# A nanobody against a Sphingomonadales response regulatory domain

The surface this nanobody covers is a helix and a neighbouring proline-containing stretch of a response regulatory domain-containing protein from Sphingomonadales. Every structure and every effect on binding described here comes from prediction, with nothing measured in a laboratory.

Target: MYLVEDDEAVARSLMVLLQMRDLKVDHFASADAFLRRRPQLPRGCVLLDVCLPGMDGLSALRELRRQSCDWPVIMMTGHAEFDLEVDAKRLGATKILEKPFAPDVLFAELDEVLGLVVA

Starting nanobody: QVQLQESGGGLVQAGGSLRLSCKASGIIVSENLMTWYRQAPGKERELVALILNTGYTATVDSVKGRFTISRDNVQNTVYLEMNNLKPEDTAVYYCNAFVYKTLDDYWGQGTQVTVSS

Predicted complex (target, then binder):
């Protein structure tokens, strides 16, 4: 799976948590870096922060769908406003998690998403 | 100066129990990411358990139900309680602290755990 998160402390915590579940995670510090590499990457779930420098996470999700990428996307946001939720849902985000979220909430969503992705 | 000192290792028979301690100085364990790793001979260091600054704990599947991580904020110490030990748990166990504010990692010197069949 893929993690798009610019905050290194947040990214480190998430990567260790995901490694506890034996998940292989590729980390990208920006949406631009992820999108540039995406065509060469195998299908996977994307854990995508909304607040990113440069291209934000909602814009990155829009670009993914413009490219006909239907990968599962879980958005992370510090401010879950209803306009963001409407836009993310319209673009086919699988789930939106409001920060701070409990790790067990993340794992429950990943269990559902990974059941949709052939392991 | 940050220091982590592991203790509590030793030789134990299969099915036995040990409690490892990681006493910290120079950092506060409740404010940072604290993790136990282990390294068996000829293998790479592997993740065992973590405790977040929020108090959330997790363990890898191979030790689930047998190992428990905890901390004592007054003693500034992190523990790994290991029950129903198996020979495959034999390794040097290392405490790690990741300091959120500096993004630095600190490692203890390790404590040997040997589980005999």
């Amino acid at each position: 799976m893929y993690l798009v998160e610019d905050d290194e402390a947040v990214a480190r915590s998430l990567m260790v948590l995901l490694q506890m579940r034996d998940l292989k995670v590729d980390h990208f510090a920006s949406a631009d870096a992820f999108l540039r590499r995406r065509p060469q990457l195998p299908r996977g779930c994307v854990l995508l922060d909304v607040c990113l420098p440069g291209m934000d996470g909602l814009s990155a999700l829009r670009e993914l769908r413009r490219q006909s990428c239907d990968w599962p996307v879980i958005m992370m946001t510090g401010h879950a406003e209803f306009d963001l939720e409407v836009d993310a849902k319209r673009l086919g985000a699988t789930k939106i998690l409001e920060k701070p979220f409990a790790p067990d909430v993340l794992f429950a969503e990943l269990d559902e998403v990974l059941g949709l992705v052939v392991a | 100066q940050v220091q982590l000192q592991e203790s509590g290792g030793g030789l134990v028979q299969a099915g036995g129990s040990l409690r490892l301690s990681c006493k910290a100085s120079g950092i506060i364990v409740s404010e940072n990411l604290m993790t136990w790793y282990r390294q068996a001979p000829g293998k790479e260091r592997e993740l065992v358990a973590l405790i977040l600054n929020t108090g959330y704990t997790a363990t890898v599947d191979s030790v689930k139900g047998r190992f428990t991580i905890s901390r004592d904020n007054v003693q500034n110490t992190v523990y790994l309680e290991m029950n129903n030990l198996k020979p495959e748990d034999t390794a040097v166990y290392y405490c790690n602290a990741f300091v959120y504010k500096t993004l630095d990692d600190y490692w203890g010197q390790g404590t040997q755990v040997t589980v005999s069949s």

Numbering is sequential along each chain, without an antibody scheme. The target helix is polar around Glu8, Arg12 and Ser13, then hydrophobic at Val16, Leu17 and Met20. The binder's CDR3 covers the polar part, while CDR2 and framework residues Leu47 and Val60 cover the hydrophobic part. Each round makes substitutions in the reference, meaning the best design so far, and is compared with it.

## Round 1: N32A/Y56S/A58Y

In the starting binder, Asn32 has no steady target contact and Ala58 rests on the target's Met20. Tyr56 lies against the target's Leu17, Pro103 and Asp104, hydrogen-bonding to the last.

The variant comes out far behind in the prediction, with no reliable placement on the target. Losing the ring at 56 or crowding position 58 could be responsible, but the effects cannot be separated.

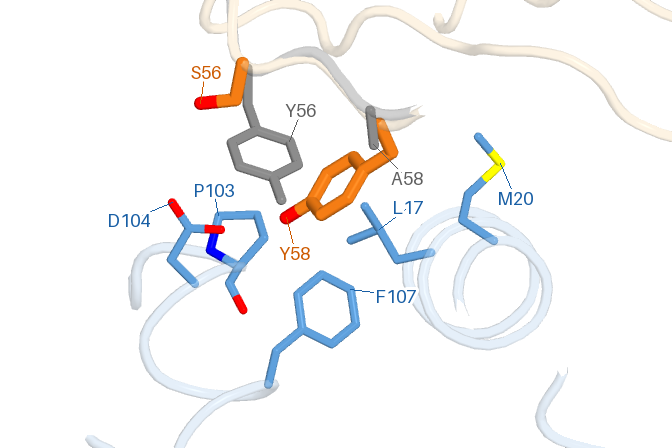
Y56S/A58Y overlaid on the earlier pose near target Leu17, Met20, Pro103 and Asp104, with old side chains gray, new ones orange and target residues blue. The close-ups each come from a single predicted structure, whose polar contacts are dashed; a bond that most other predictions lack is treated as absent in the text.

## Round 2: L50V/A58F/F98Y

Binder Leu50 touches the target's Val16, Leu17 and Met20, Ala58 shares Met20, and Phe98 meets target Ala9 and Arg12.

The prediction puts this combination far behind and yields no dependable complex. Both variants so far place a ring at 58, which may lack room, though neither tests it alone.

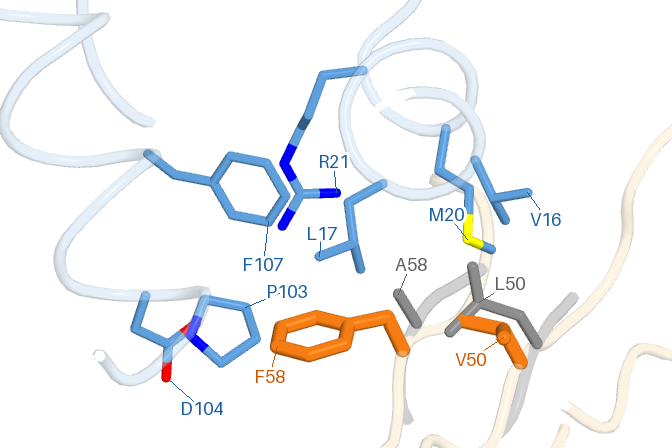
A58F and L50V beside target Val16, Leu17, Met20 and Phe107.

## Round 3: L50I/Y56W/Y100S

Binder Leu50 and Tyr56 both touch target Leu17, with Tyr56 also reaching Pro103 and Asp104. Binder Tyr100 contacts target Ala9 and hydrogen-bonds to Ser13.

This design comes out ahead in the prediction and becomes the reference. Trp56 spreads across target Pro100, Phe101, Ala102 and Pro103, Ile50 keeps Val16 and Met20, and Ser100 only grazes Ala9. Elsewhere in the binder, Leu33 gains target Arg12 and Ser13, Leu52 moves from Leu17 to Pro103, and Ala58 leaves Met20. The broad indole plausibly suits the proline-rich surface, outweighing the lost hydrogen bonds, but no one substitution can take the credit.

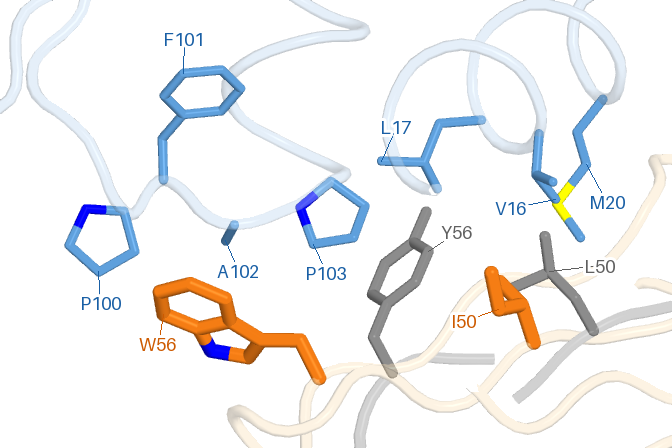
Y56W and L50I with target Val16, Met20 and Pro100 through Pro103.

## Round 4: L52I/A58R/N96E

Binder Leu52 sits against target Pro103, Ala58 now meets Pro103 and Phe107, and Asn96 brushes Arg12.

The variant falls far behind in the prediction, and its position on the target is uncertain. A long, charged arginine seems ill-suited to the nonpolar surroundings of 58, but either accompanying substitution could be the cause.

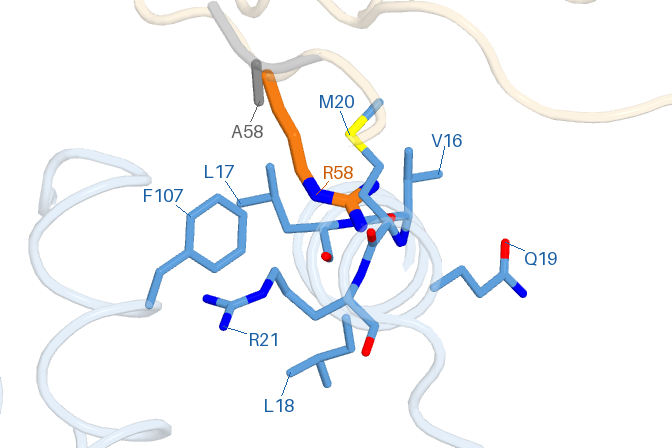
A58R overlaid on the earlier pose near target Leu17, Met20, Arg21 and Phe107.

## Round 5: A58G/T59V/L103Y

Binder Ala58 contacts target Pro103 and Phe107, Thr59 lightly touches Met20, and the binder's Leu103 lies against target Glu8.

In the prediction, the trio comes out far behind. Gly58 and Val59 only skim Met20, while Tyr103 covers Glu8 and Ala9. Binder Trp56 trades target Pro100 for Leu17, Met20 and Phe107, and Leu33 loses Arg12 and Ser13. Removing the alanine methyl may let the interface shift, although the cause is not isolated.

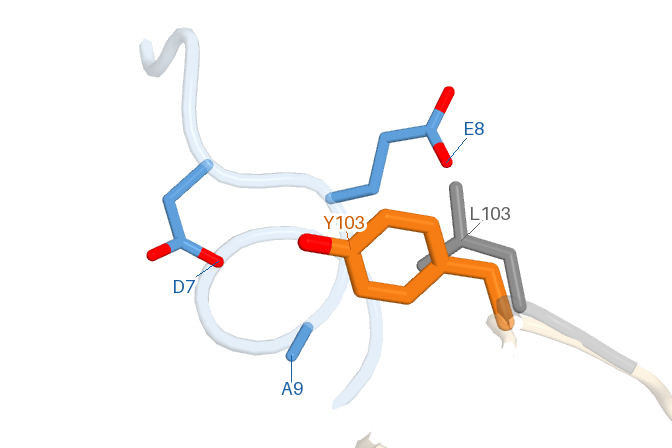
L103Y next to target Asp7, Glu8 and Ala9.

## Round 6: L52I

Binder Leu52, which contacts target Pro103, is replaced by its isomer.

That alone leaves the design far behind in the prediction, without a trustworthy binding pose, and could account for round 4. Isoleucine branches closer to the backbone, so side-chain shape probably matters here beyond hydrophobicity.

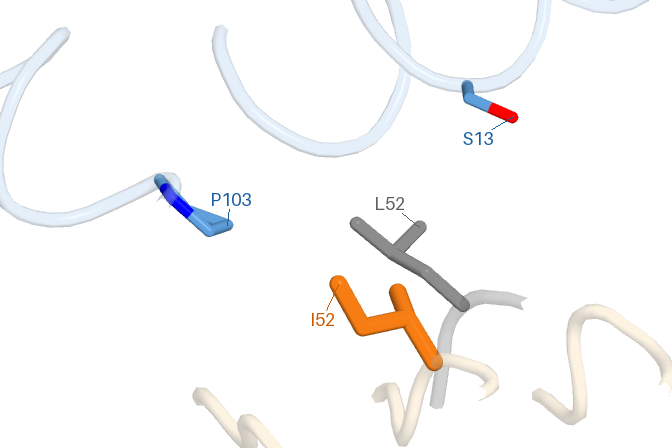
L52I near target Ser13 and Pro103.

## Round 7: E31L

Binder Glu31, in CDR1, makes no lasting contact with the target.

The variant comes out about level in the prediction, and the reference stays. Leu31 makes no lasting contact either, so the added hydrophobic surface apparently has nothing to bury against.

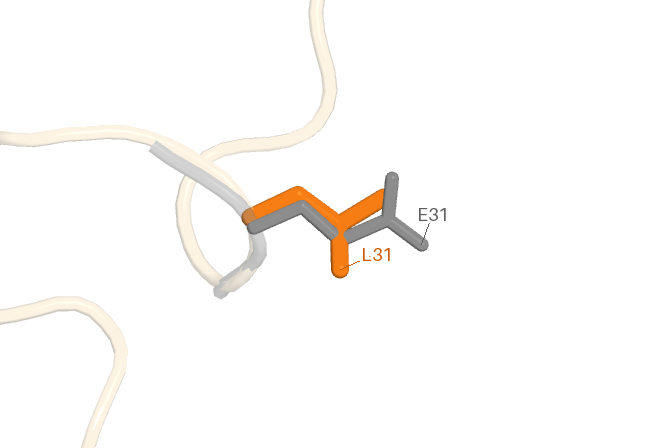
E31L, with no target residue close enough to be drawn.

## Round 8: I50V

Binder Ile50 rests on the target's Val16 and Met20.

Valine comes out ahead in the prediction and is carried into the new reference. It touches the same residues, so the contacts do not explain the gain; one less carbon may allow a closer fit. This also suggests that valine was not the main problem in round 2, although the background differed.

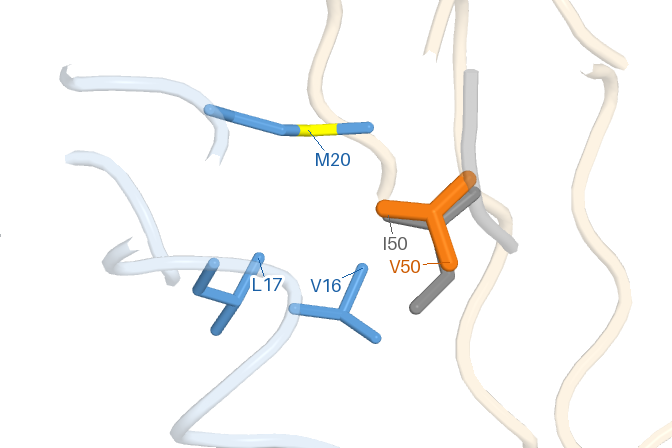
I50V facing target Val16, Leu17 and Met20.

## Round 9: L52S

In this reference, binder Leu52 makes only glancing contact with target Ser13, Leu17 and Pro103.

Serine comes out far behind in the prediction, with no convincing complex. Since isoleucine also fares badly, leucine's particular shape may fill space between these residues or support CDR2, despite its light contacts.

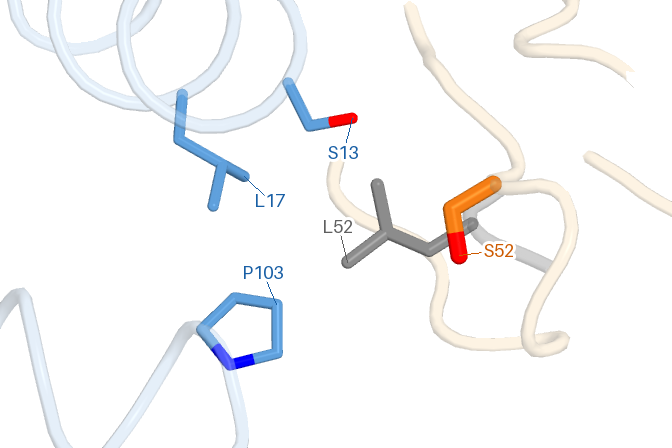
L52S among target Ser13, Leu17 and Pro103.

## Round 10: T57K

Binder Thr57 sits at the edge of the interface, just reaching target Pro103.

The prediction places lysine behind the reference. Its contact is equally faint and offers no explanation; threonine may better support the local backbone.

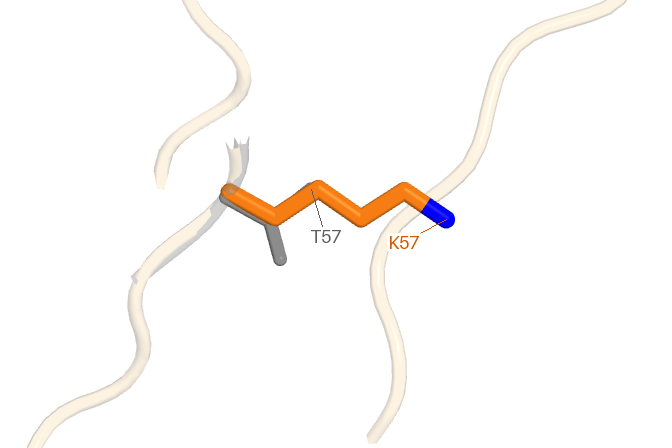
T57K, with no target residue within drawing range.

## Round 11: W56V/T57V/F98L

Binder Trp56 covers target Pro100 through Pro103, Thr57 grazes Pro103, and Phe98 lies against Ala9 and Arg12.

This variant ends up far behind in the prediction and cannot be placed reliably. Removing aromatic rings from both sides of the interface is a likely reason, though the individual costs are unknown.

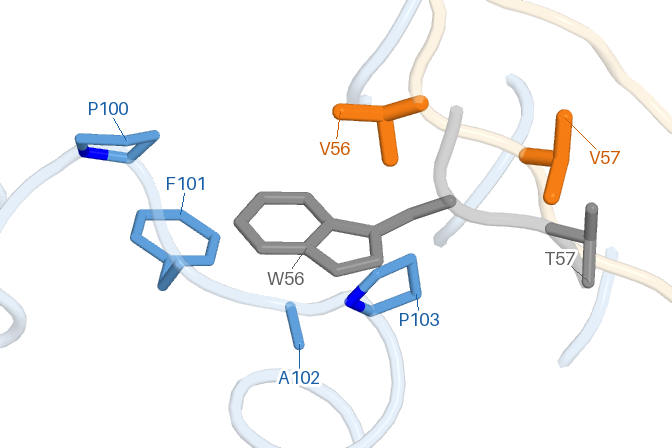
W56V/T57V beside target Pro100, Phe101, Ala102 and Pro103.

## Round 12: D105F

Binder Asp105 forms a salt bridge with the target's Arg12.

Phenylalanine comes out behind in the prediction. Its ring lies against Arg12, and binder Tyr37 gains a hydrogen bond to that arginine, but these apparently do not make up for the lost charge pair.

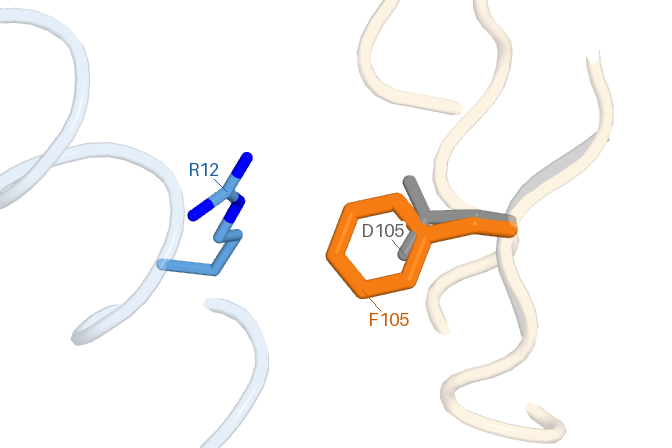
D105F alongside target Arg12.

## Round 13: A58P

Binder Ala58 touches target Phe107 in the current reference.

With proline, the design comes out behind in the prediction. Pro58 contacts Leu17, Met20 and Pro103 instead. Binder Leu52 gains Leu17 and Asn96 hydrogen-bonds to Arg12, but Leu47 loses Met20 and Phe98 loses Ala9. The rigid ring may reseat the binder, so that new contacts come at the expense of more useful ones.

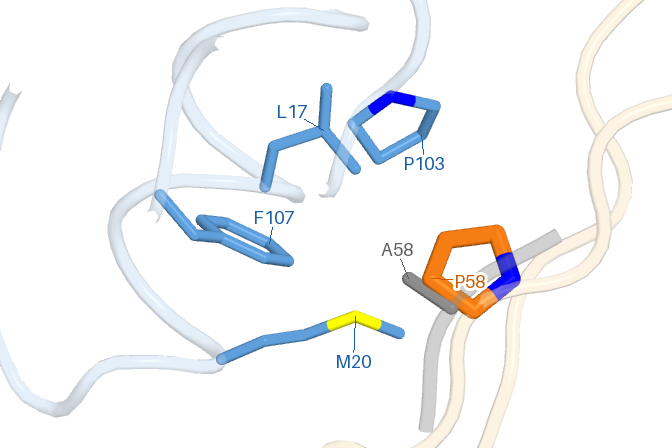
A58P amid target Leu17, Met20, Pro103 and Phe107.

## Round 14: L33T

Binder Leu33, in CDR1, lies against the target's Arg12 and Ser13.

The substitution drops the design far behind in the prediction. Thr33 hydrogen-bonds to Ser13 but gives up leucine's packing. Covering the carbon portions of these polar residues seems worth more than that bond.

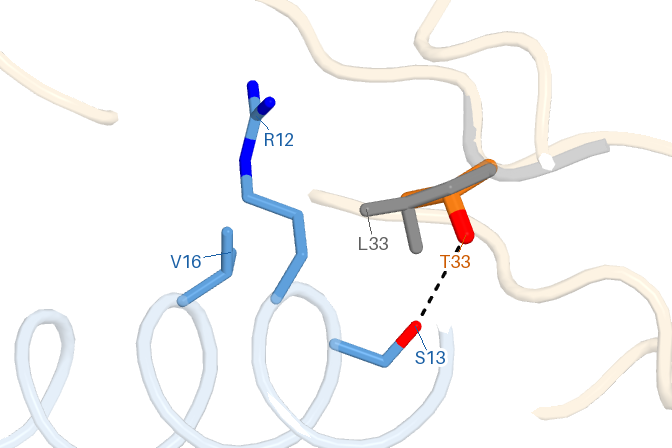
L33T near target Arg12, Ser13 and Val16.

## Round 15: T57S/T59G/L103Q

Binder Thr57 brushes target Pro103, the backbone of Thr59 hydrogen-bonds to Arg21, and binder Leu103 covers Glu8 and Ala9.

Together these come out behind in the prediction. Ser57 still brushes Pro103, Gly59 merely skims Met20 and Arg21, and Gln103 keeps only Glu8. Glycine's flexibility may undo the backbone bond, and the lost Ala9 contact may add to the cost.

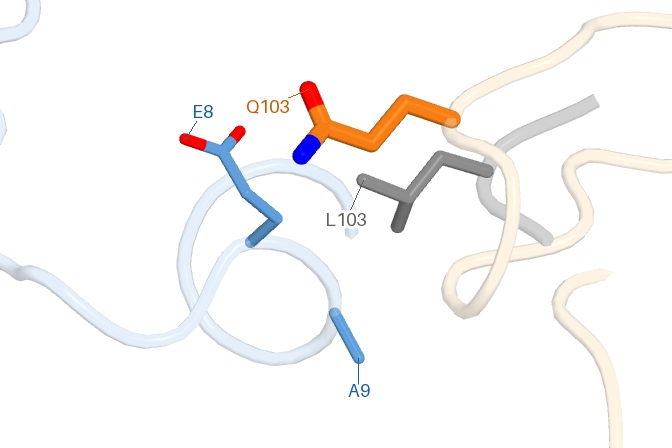
L103Q beside target Glu8 and Ala9.

## Round 16: V50T/S100L/L103D

Binder Val50 contacts target Val16 and Met20, Ser100 grazes Ala9, and binder Leu103 meets Glu8 and Ala9.

The prediction leaves this variant far behind. Thr50 keeps valine's partners and Leu100 settles against Ala9, but Asp103 retains only Glu8. Binder Leu33 loses Ser13 and Phe98 loses Ala9. A hydroxyl in the hydrophobic patch, added bulk at 100 and an acid beside Glu8 are all plausible causes.

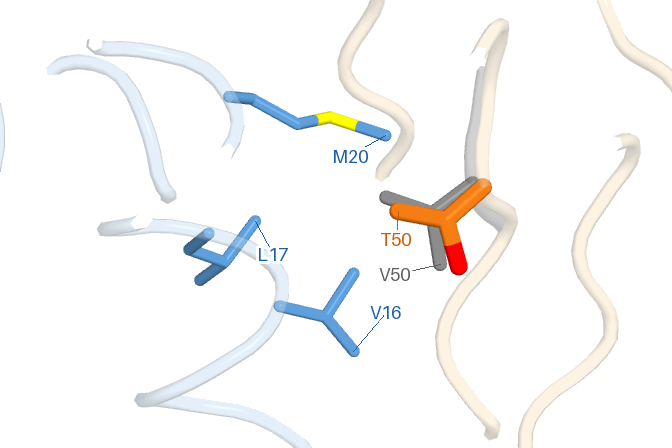
V50T facing target Val16, Leu17 and Met20.

## The resulting design

The best design is the reference from round 8, carrying L50V/Y56W/Y100S. It comes out far ahead of the starting nanobody in the prediction, with moderate confidence in the modelled interface.

Final nanobody: QVQLQESGGGLVQAGGSLRLSCKASGIIVSENLMTWYRQAPGKERELVAVILNTGWTATVDSVKGRFTISRDNVQNTVYLEMNNLKPEDTAVYYCNAFVSKTLDDYWGQGTQVTVSS

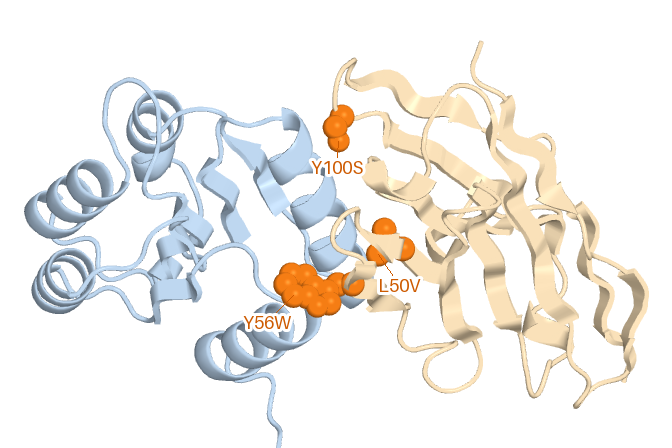
The whole final complex, with the target pale blue, the binder pale orange and side chains that differ from the start as orange spheres.

## What this target wants from a binder

The predictions favor compact hydrophobic side chains over the target's Val16 and Met20, with binder Val50 preferred to isoleucine and flanked by Leu47 and Val60. They favor leucine at binder 52 and alanine at 58, beside target Phe107. A broad aromatic at 56 appears to suit target Pro100 through Pro103, although tryptophan is never tested alone.

Along the polar part of the helix, the predictions favor binder Leu33 over target Arg12 and Ser13, and an acid at 105 to pair with Arg12. Binder Phe98 and Leu103 cover target Ala9 beside a small Ser100, choices supported only by combined substitutions. At the other end, target Arg21 is modelled forming a salt bridge with binder Asp61 and a hydrogen bond with the Thr59 backbone.

The clearest substitutions to avoid are isoleucine or serine at 52, threonine at 33, lysine at 57, proline at 58 and phenylalanine at 105. Bulky residues at 58, small ones at 56 and polar ones at 103 appear only in combinations that come out behind, so they are suspect on weaker evidence.